Student: The target is the bulb-type lectin domain of putative lectin L633 from Acanthamoeba polyphaga mimivirus: EIVSNGDNVLQQQQSLINGDFAASIQLDGNLCISNTKNQSVLWCSNSAELGQAPYFLLLRSDGNMCIQDSHNNPTWCSGVIGGQSPWKATLQSDGDLCINDYLGQELWCATR

The starting binder is a nanobody: EVQLVESGGGLVQPGGSLRLSCAASGFTLNPYGHIGWVRRAPGKGEELVARILIYNGLTYYADSVKGRFTISADISKNTAYLQMNSLRVEDTAVYYCARIAPGGPGGRLFDIWGQGTLVTVSS

Modelled complex:
Amino acid sequence: EIVSNGDNVLQQQQSLINGDFAASIQLDGNLCISNTKNQSVLWCSNSAELGQAPYFLLLRSDGNMCIQDSHNNPTWCSGVIGGQSPWKATLQSDGDLCINDYLGQELWCATR
Amino acid sequence: EVQLVESGGGLVQPGGSLRLSCAASGFTLNPYGHIGWVRRAPGKGEELVARILIYNGLTYYADSVKGRFTISADISKNTAYLQMNSLRVEDTAVYYCARIAPGGPGGRLFDIWGQGTLVTVSS
Repeated sequence: EIVSNGDNVLQQQQSLINGDFAASIQLDGNLCISNTKNQSVLWCSNSAELGQAPYFLLLRSDGNMCIQDSHNNPTWCSGVIGGQSPWKATLQSDGDLCINDYLGQELWCATR
Repeated sequence: EVQLVESGGGLVQPGGSLRLSCAASGFTLNPYGHIGWVRRAPGKGEELVARILIYNGLTYYADSVKGRFTISADISKNTAYLQMNSLRVEDTAVYYCARIAPGGPGGRLFDIWGQGTLVTVSS
């Protein structure tokens, strides 16, 4: 997981992993969730080739999770508004990536 | 009632200019959303001509249109634009405005499409 008031960054080539699922930023800037056993892709952010490599994923202090390029320009954002600090982004055991606030309210999920 | 409505197409001579508009109806353009323009020419597939991230104005252009086309958005008017300058016969196509899905399973980049507007560049 990543947490808005702690380890809030997923670097290029790092992965969130839970069971058979991984979430990582591809070299082209696309954030994708895949099944590591069969390498199928469940979800992508559709942000490939915007901005300039390298990229990183930032869970902001306002709960909005964004992909940042090498110049700190956002190239994709979850669009989360609201909830209460801190937020966390968790790759769940079912392969969904979700943002929750400190009360556990689910504010955004990739595949829903 | 969720739709994108294009306007501004027509017949123009080579070297001319047109400005296409794309008005969103039934939903509000999201500042963190992306809008693109796609064209389909007779006998050719789809080409993503331009896309914009509304929030910060970050753009992408196909090589075939760089320096000639400019995409923009005005969130207060709920509208995106494509300014097309120095038009060439090869730019003749139906131009579609489309919202880029904010994510999804592979295969479909766009989740809301306009009806298209015809641009004909002919002497």

Numbering runs sequentially along each chain, without an antibody scheme. How does this design sit?

Tutor: Every structure and change in binding here is a prediction, not a measurement. The nanobody mainly covers two target stretches, C44 to G51 and P74 to C77. Its CDR3 backbone hydrogen-bonds to target C44, N46 and W76, while its H34, R51 and N56 bond to the target's backbone. Binder Y32, L53, Y55, L58 and L109 add packing.

Student: Would the P102N/P105R/R108S mutant bind the target weaker than the starting design, or stronger?

Tutor: Probably neither; they are predicted to be roughly equal, so the start remains the current lead. In CDR3, P102's backbone bond to target W76 gives way to N102 bonding with W76 and the backbone of target C77. Binder R105 only grazes the target, and S108's backbone bonds to target N46. Binder H34 loses its bond to target T75.

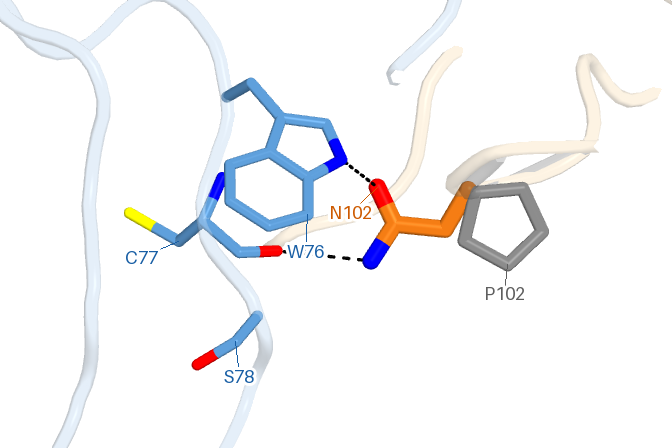
P102N beside target W76, C77 and S78, with the old side chain gray, the new one orange and the target's residues blue. In every panel, a dashed line is a polar contact in that particular model; the discussion ignores those that don't recur across predictions.

Student: With R108T, is binding tightened or loosened?

Tutor: Loosened, by the look of the prediction, so R108 stays. Arginine and threonine at this CDR3 position both just brush target N46, and binder Y32 even gains contacts with target N64 and G79. The contacts don't explain the drop.

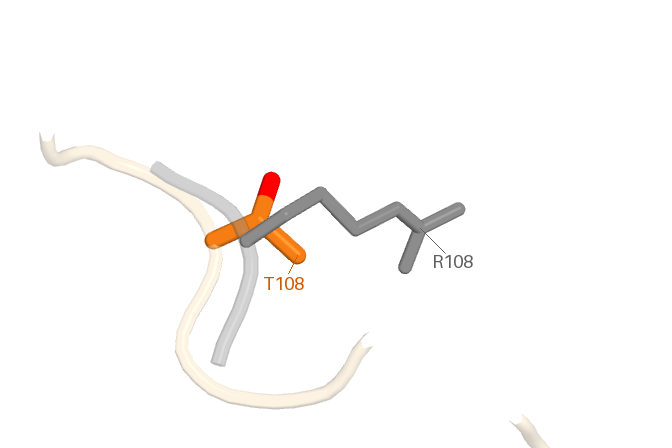
R108T, with no target residue near enough to be drawn.

Student: Is it true that H34V/A101S/G104F would leave binding unaffected?

Tutor: No, predicted binding drops sharply, and the mutant is set aside. In the current lead, CDR1's H34 bonds to the backbone of target T75, while the backbones of CDR3's A101 and G104 bond to target N46 and C44. The mutant cannot be placed reliably. Phenylalanine may not fit where glycine lies so close to the target, but no single mutation can be blamed.

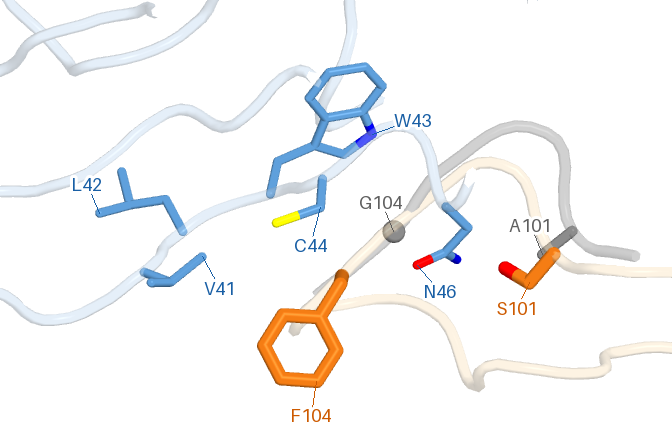
G104F and A101S with target V41, L42, W43, C44 and N46.

Student: Briefly: Y32T/G103S/R108H and binding?

Tutor: Predicted to impair it severely, so the current lead stands. Binder Y32 in CDR1 rests against target C77, G103 skims target W43 through N46, and R108 hardly makes contact. The mutant has no trustworthy pose to compare. Losing the aromatic ring or crowding the glycine's spot could each contribute.

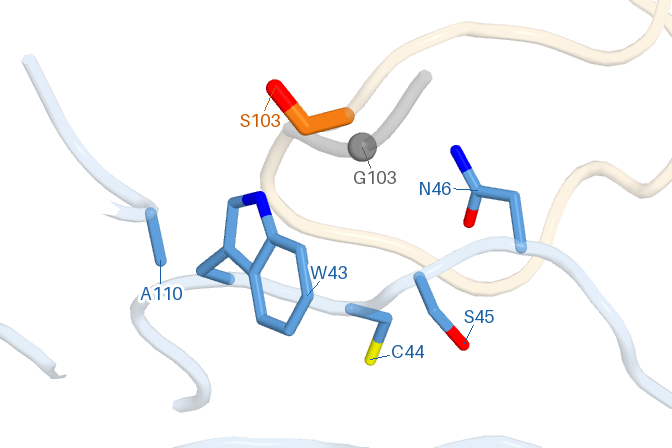
G103S with target W43, C44, S45, N46 and A110.

Student: Would P102N alone bind weaker than the current lead, or stronger?

Tutor: Stronger, the model suggests, and it becomes the current lead. N102 keeps the backbone bond to target W76, adds a side-chain bond and packing there, and bonds to the backbone of target C77. Binder Y32 and G103 gain bonds to target N64 and S45, while H34 loses its bond to T75. Removing the rigid proline may let the loop settle better, so the side-chain bonds need not be the cause. Earlier, P105R, R108S or both apparently cancel this benefit.

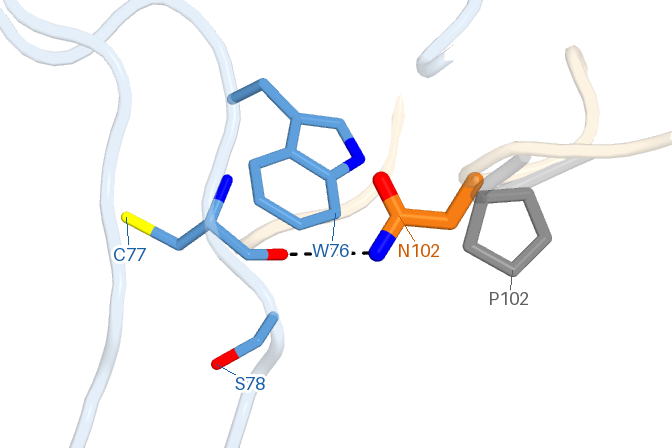
P102N with target W76, C77 and S78.

Student: With A101R added, is binding tightened or loosened?

Tutor: Seemingly neither in the model, so A101 stays. Either residue bonds to target N46 through its backbone, which needs no particular side chain. Binder Y55 gains a bond to target R60, while N102 loses its packing against target W76.

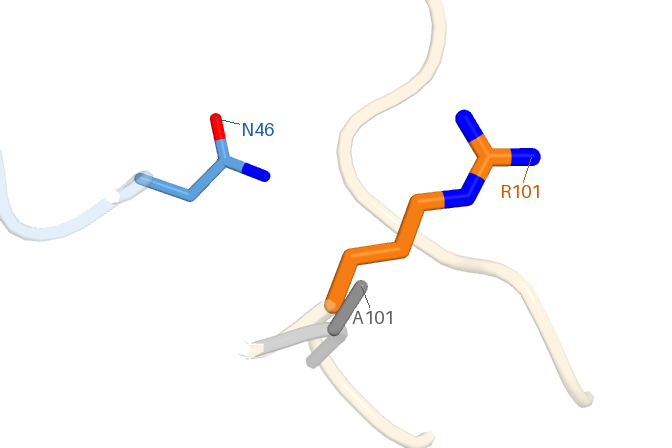
A101R beside target N46.

Student: Is it true that G106P would leave binding unaffected?

Tutor: No, binding is predicted to rise, and G106P is carried forward. Glycine at this CDR3 position scarcely reaches target L42, whereas proline lies against target V41. Its nonpolar ring suits a valine neighbour and may also steady the loop.

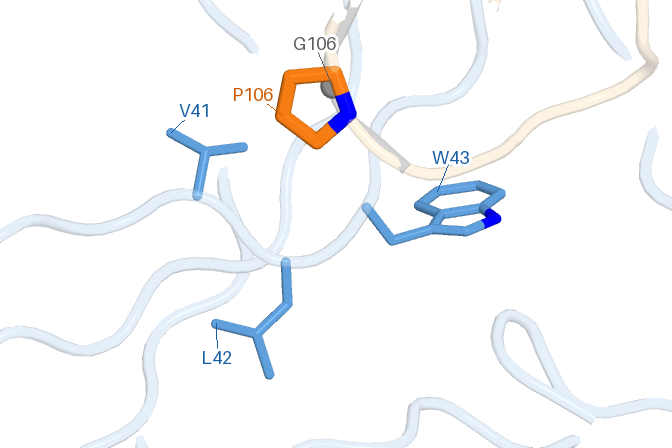
G106P with target V41, L42 and W43.

Student: Briefly: Y32K/G104K/P106W and binding?

Tutor: Expected to impair it greatly, so none of these is kept. Each replaces a binder residue in contact: Y32 with target N64, C77 and G79, G104 with the backbone of C44, and P106 with V41. No dependable pose emerges. Added charge and bulk may disrupt a close fit, but their effects cannot be separated.

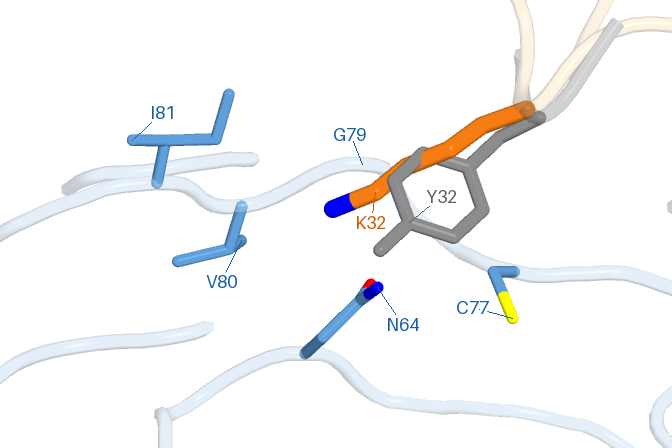
Y32K with target N64, C77, G79, V80 and I81.

Student: Would the H34Q/L53F/P105R mutant bind weaker than the current lead, or stronger?

Tutor: Stronger, most likely, going by the prediction, and all three join the current lead. Binder H34 makes only faint contact by now, while Q34 bonds to the backbone of target N46. In CDR2, L53 meets only target T75, whereas the broader F53 ring covers P74, T75 and W76. Position 105 stays peripheral. Binder R51 gains a bond to the backbone of target A48, and L58 leaves T75. This comparison alone cannot divide the credit.

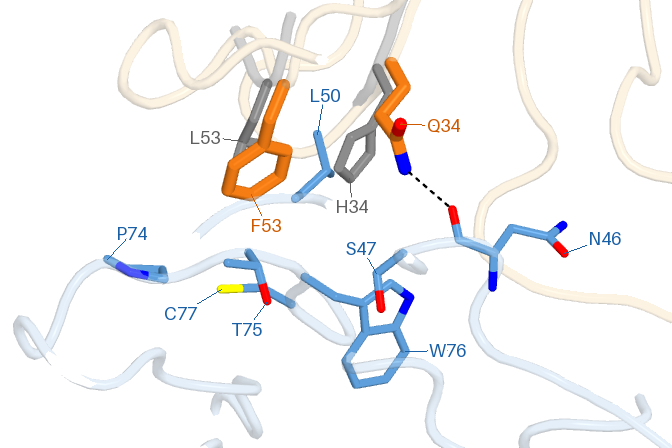
L53F and H34Q with target N46, L50, P74, T75, W76 and their neighbours.

Student: With I100V, is binding tightened or loosened?

Tutor: Slightly tightened, by the look of the model, so V100 is kept. Both side chains at this CDR3 position merely graze target N46. Binder L58 gains packing on target G51, while Y32 loses its bond to target N64 and R51 its packing on L50. These shifts offer no clear reason for the small gain.

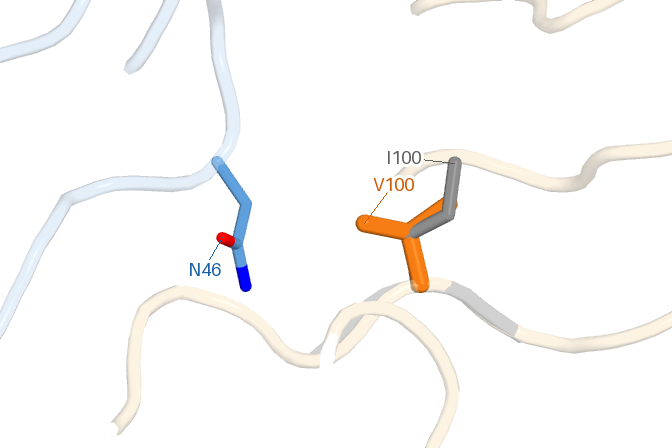
I100V beside target N46.

Student: Is it true that A101G would leave binding unaffected?

Tutor: Yes, essentially unaffected as computed, and A101 remains. The backbone bond to target N46 survives without the methyl group. Binder Y32 regains its bond to target N64 and V100 settles against N46, with no net benefit.

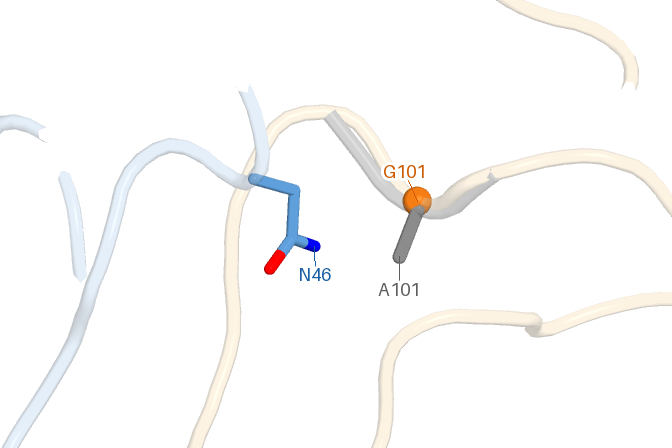
A101G beside target N46.

Student: Briefly: F53L and binding?

Tutor: Predicted to impair it, so F53 stays. Leucine retreats to target T75 alone, giving up P74 and W76, and binder Y55 also loses P74. This reversal isolates position 53 and suggests that the wide aromatic face contributes to the earlier gain from H34Q/L53F/P105R.

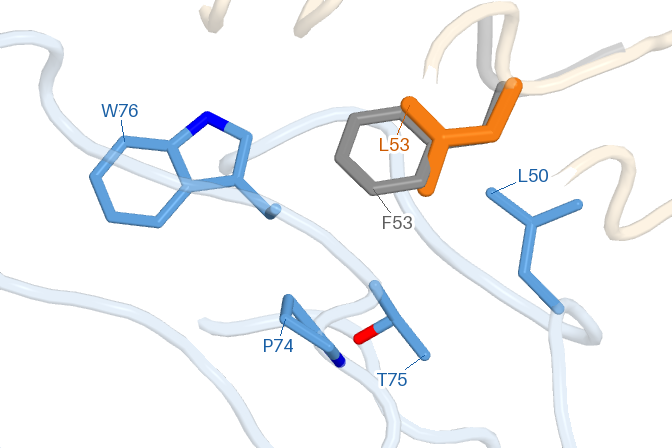
F53L with target L50, P74, T75 and W76.

Student: Would the R51K mutant bind weaker than the current lead, or stronger?

Tutor: Weaker, most likely, on this prediction, so R51 stays. This CDR2 arginine bonds to the backbone of both target N46 and A48. Lysine keeps only the A48 bond, though it leans on target L50, and binder L58 loses target G51. Both are positive, so the difference probably lies in arginine's branched tip, which can bridge separate carbonyls.

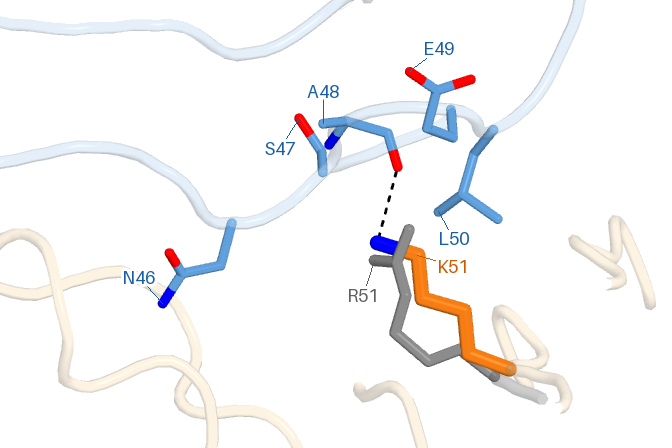
R51K with target N46, S47, A48, E49 and L50.

Student: With G103T, is binding tightened or loosened?

Tutor: Greatly loosened in the model, so G103 is retained. Glycine lies lightly along target W43 to N46. Threonine makes a backbone bond to target W43, but neighbouring binder N102 loses its bond and packing with target W76, and gains at Y32 and V100 don't compensate. A branched side chain probably forces the loop into a less suitable shape.

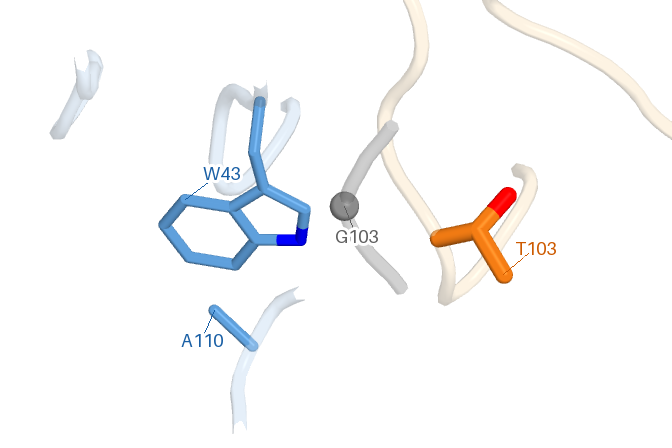
G103T with target W43 and A110, the old binder laid onto the new pose.

Student: Is it true that N102L would leave binding unaffected?

Tutor: Yes, predicted binding is about the same, and N102 stays. Leucine makes no stable target contact, giving up asparagine's bonds to target W76 and C77, while binder Y32 and V100 gain contacts. Those bonds therefore look dispensable, and the benefit of P102N may come largely from removing proline.

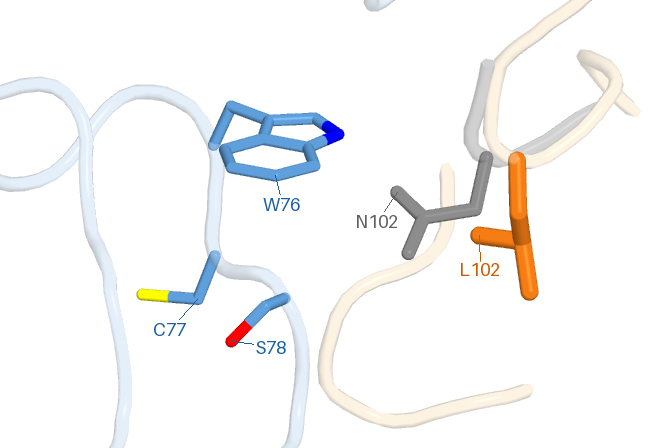
N102L with target W76, C77 and S78.

Student: Briefly: A101L and binding?

Tutor: No appreciable effect is predicted, so the current lead stands. Leucine keeps the backbone bond to target N46, as alanine, arginine and glycine do. The target seems to use only the main chain here.

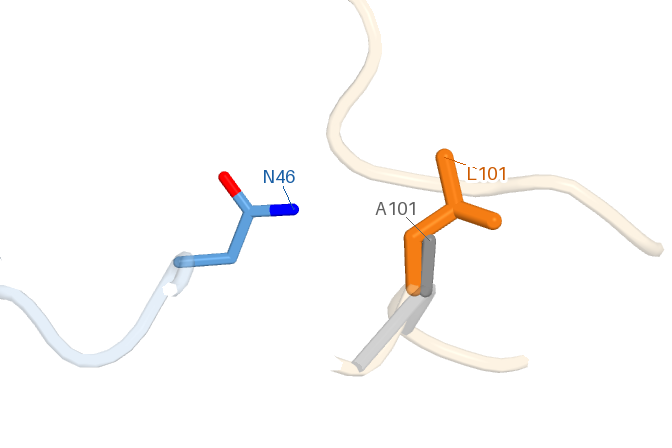
A101L beside target N46.

Student: Which design is best overall?

Tutor: The one carrying H34Q/L53F/I100V/P102N/P105R/G106P, which has a confidently modelled interface and is predicted to bind far better than the start: EVQLVESGGGLVQPGGSLRLSCAASGFTLNPYGQIGWVRRAPGKGEELVARIFIYNGLTYYADSVKGRFTISADISKNTAYLQMNSLRVEDTAVYYCARVANGGRPGRLFDIWGQGTLVTVSS

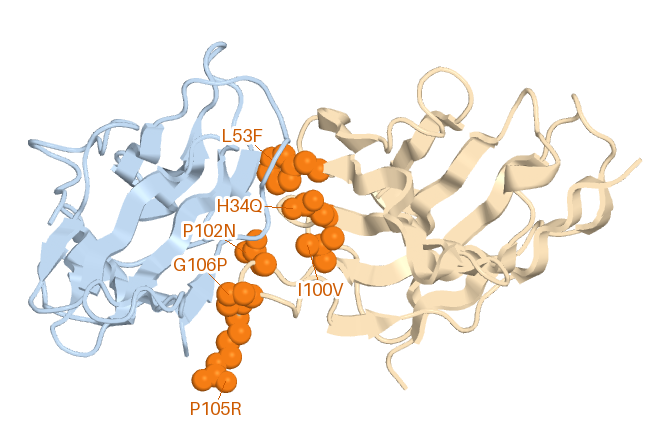
The whole final complex, with the target pale blue, the binder pale orange and the side chains that differ from the start as orange spheres.

Student: What does this target want from a binder?

Tutor: The predictions favor hydrogen bonds to its backbone, combined with broad packing. In CDR2, that means arginine at 51 to bridge target N46 and A48, and an aromatic ring at 53 over target P74 to W76. Binder Y32, Q34, Y55, N56, L58, Y60 and L109 complete the surface, though none is tested alone.

In CDR3, they favor glycine at 103, proline at 106 against target V41, and asparagine or leucine over proline at 102. Keeping G104 against target C44 looks prudent, although it changes only alongside other mutations. Position 101 tolerates very different side chains. The predictions argue against lysine at 51, leucine at 53 and threonine at 108, and most strongly against mutants that add bulk at 103 or 104, where the loop runs along the target's backbone.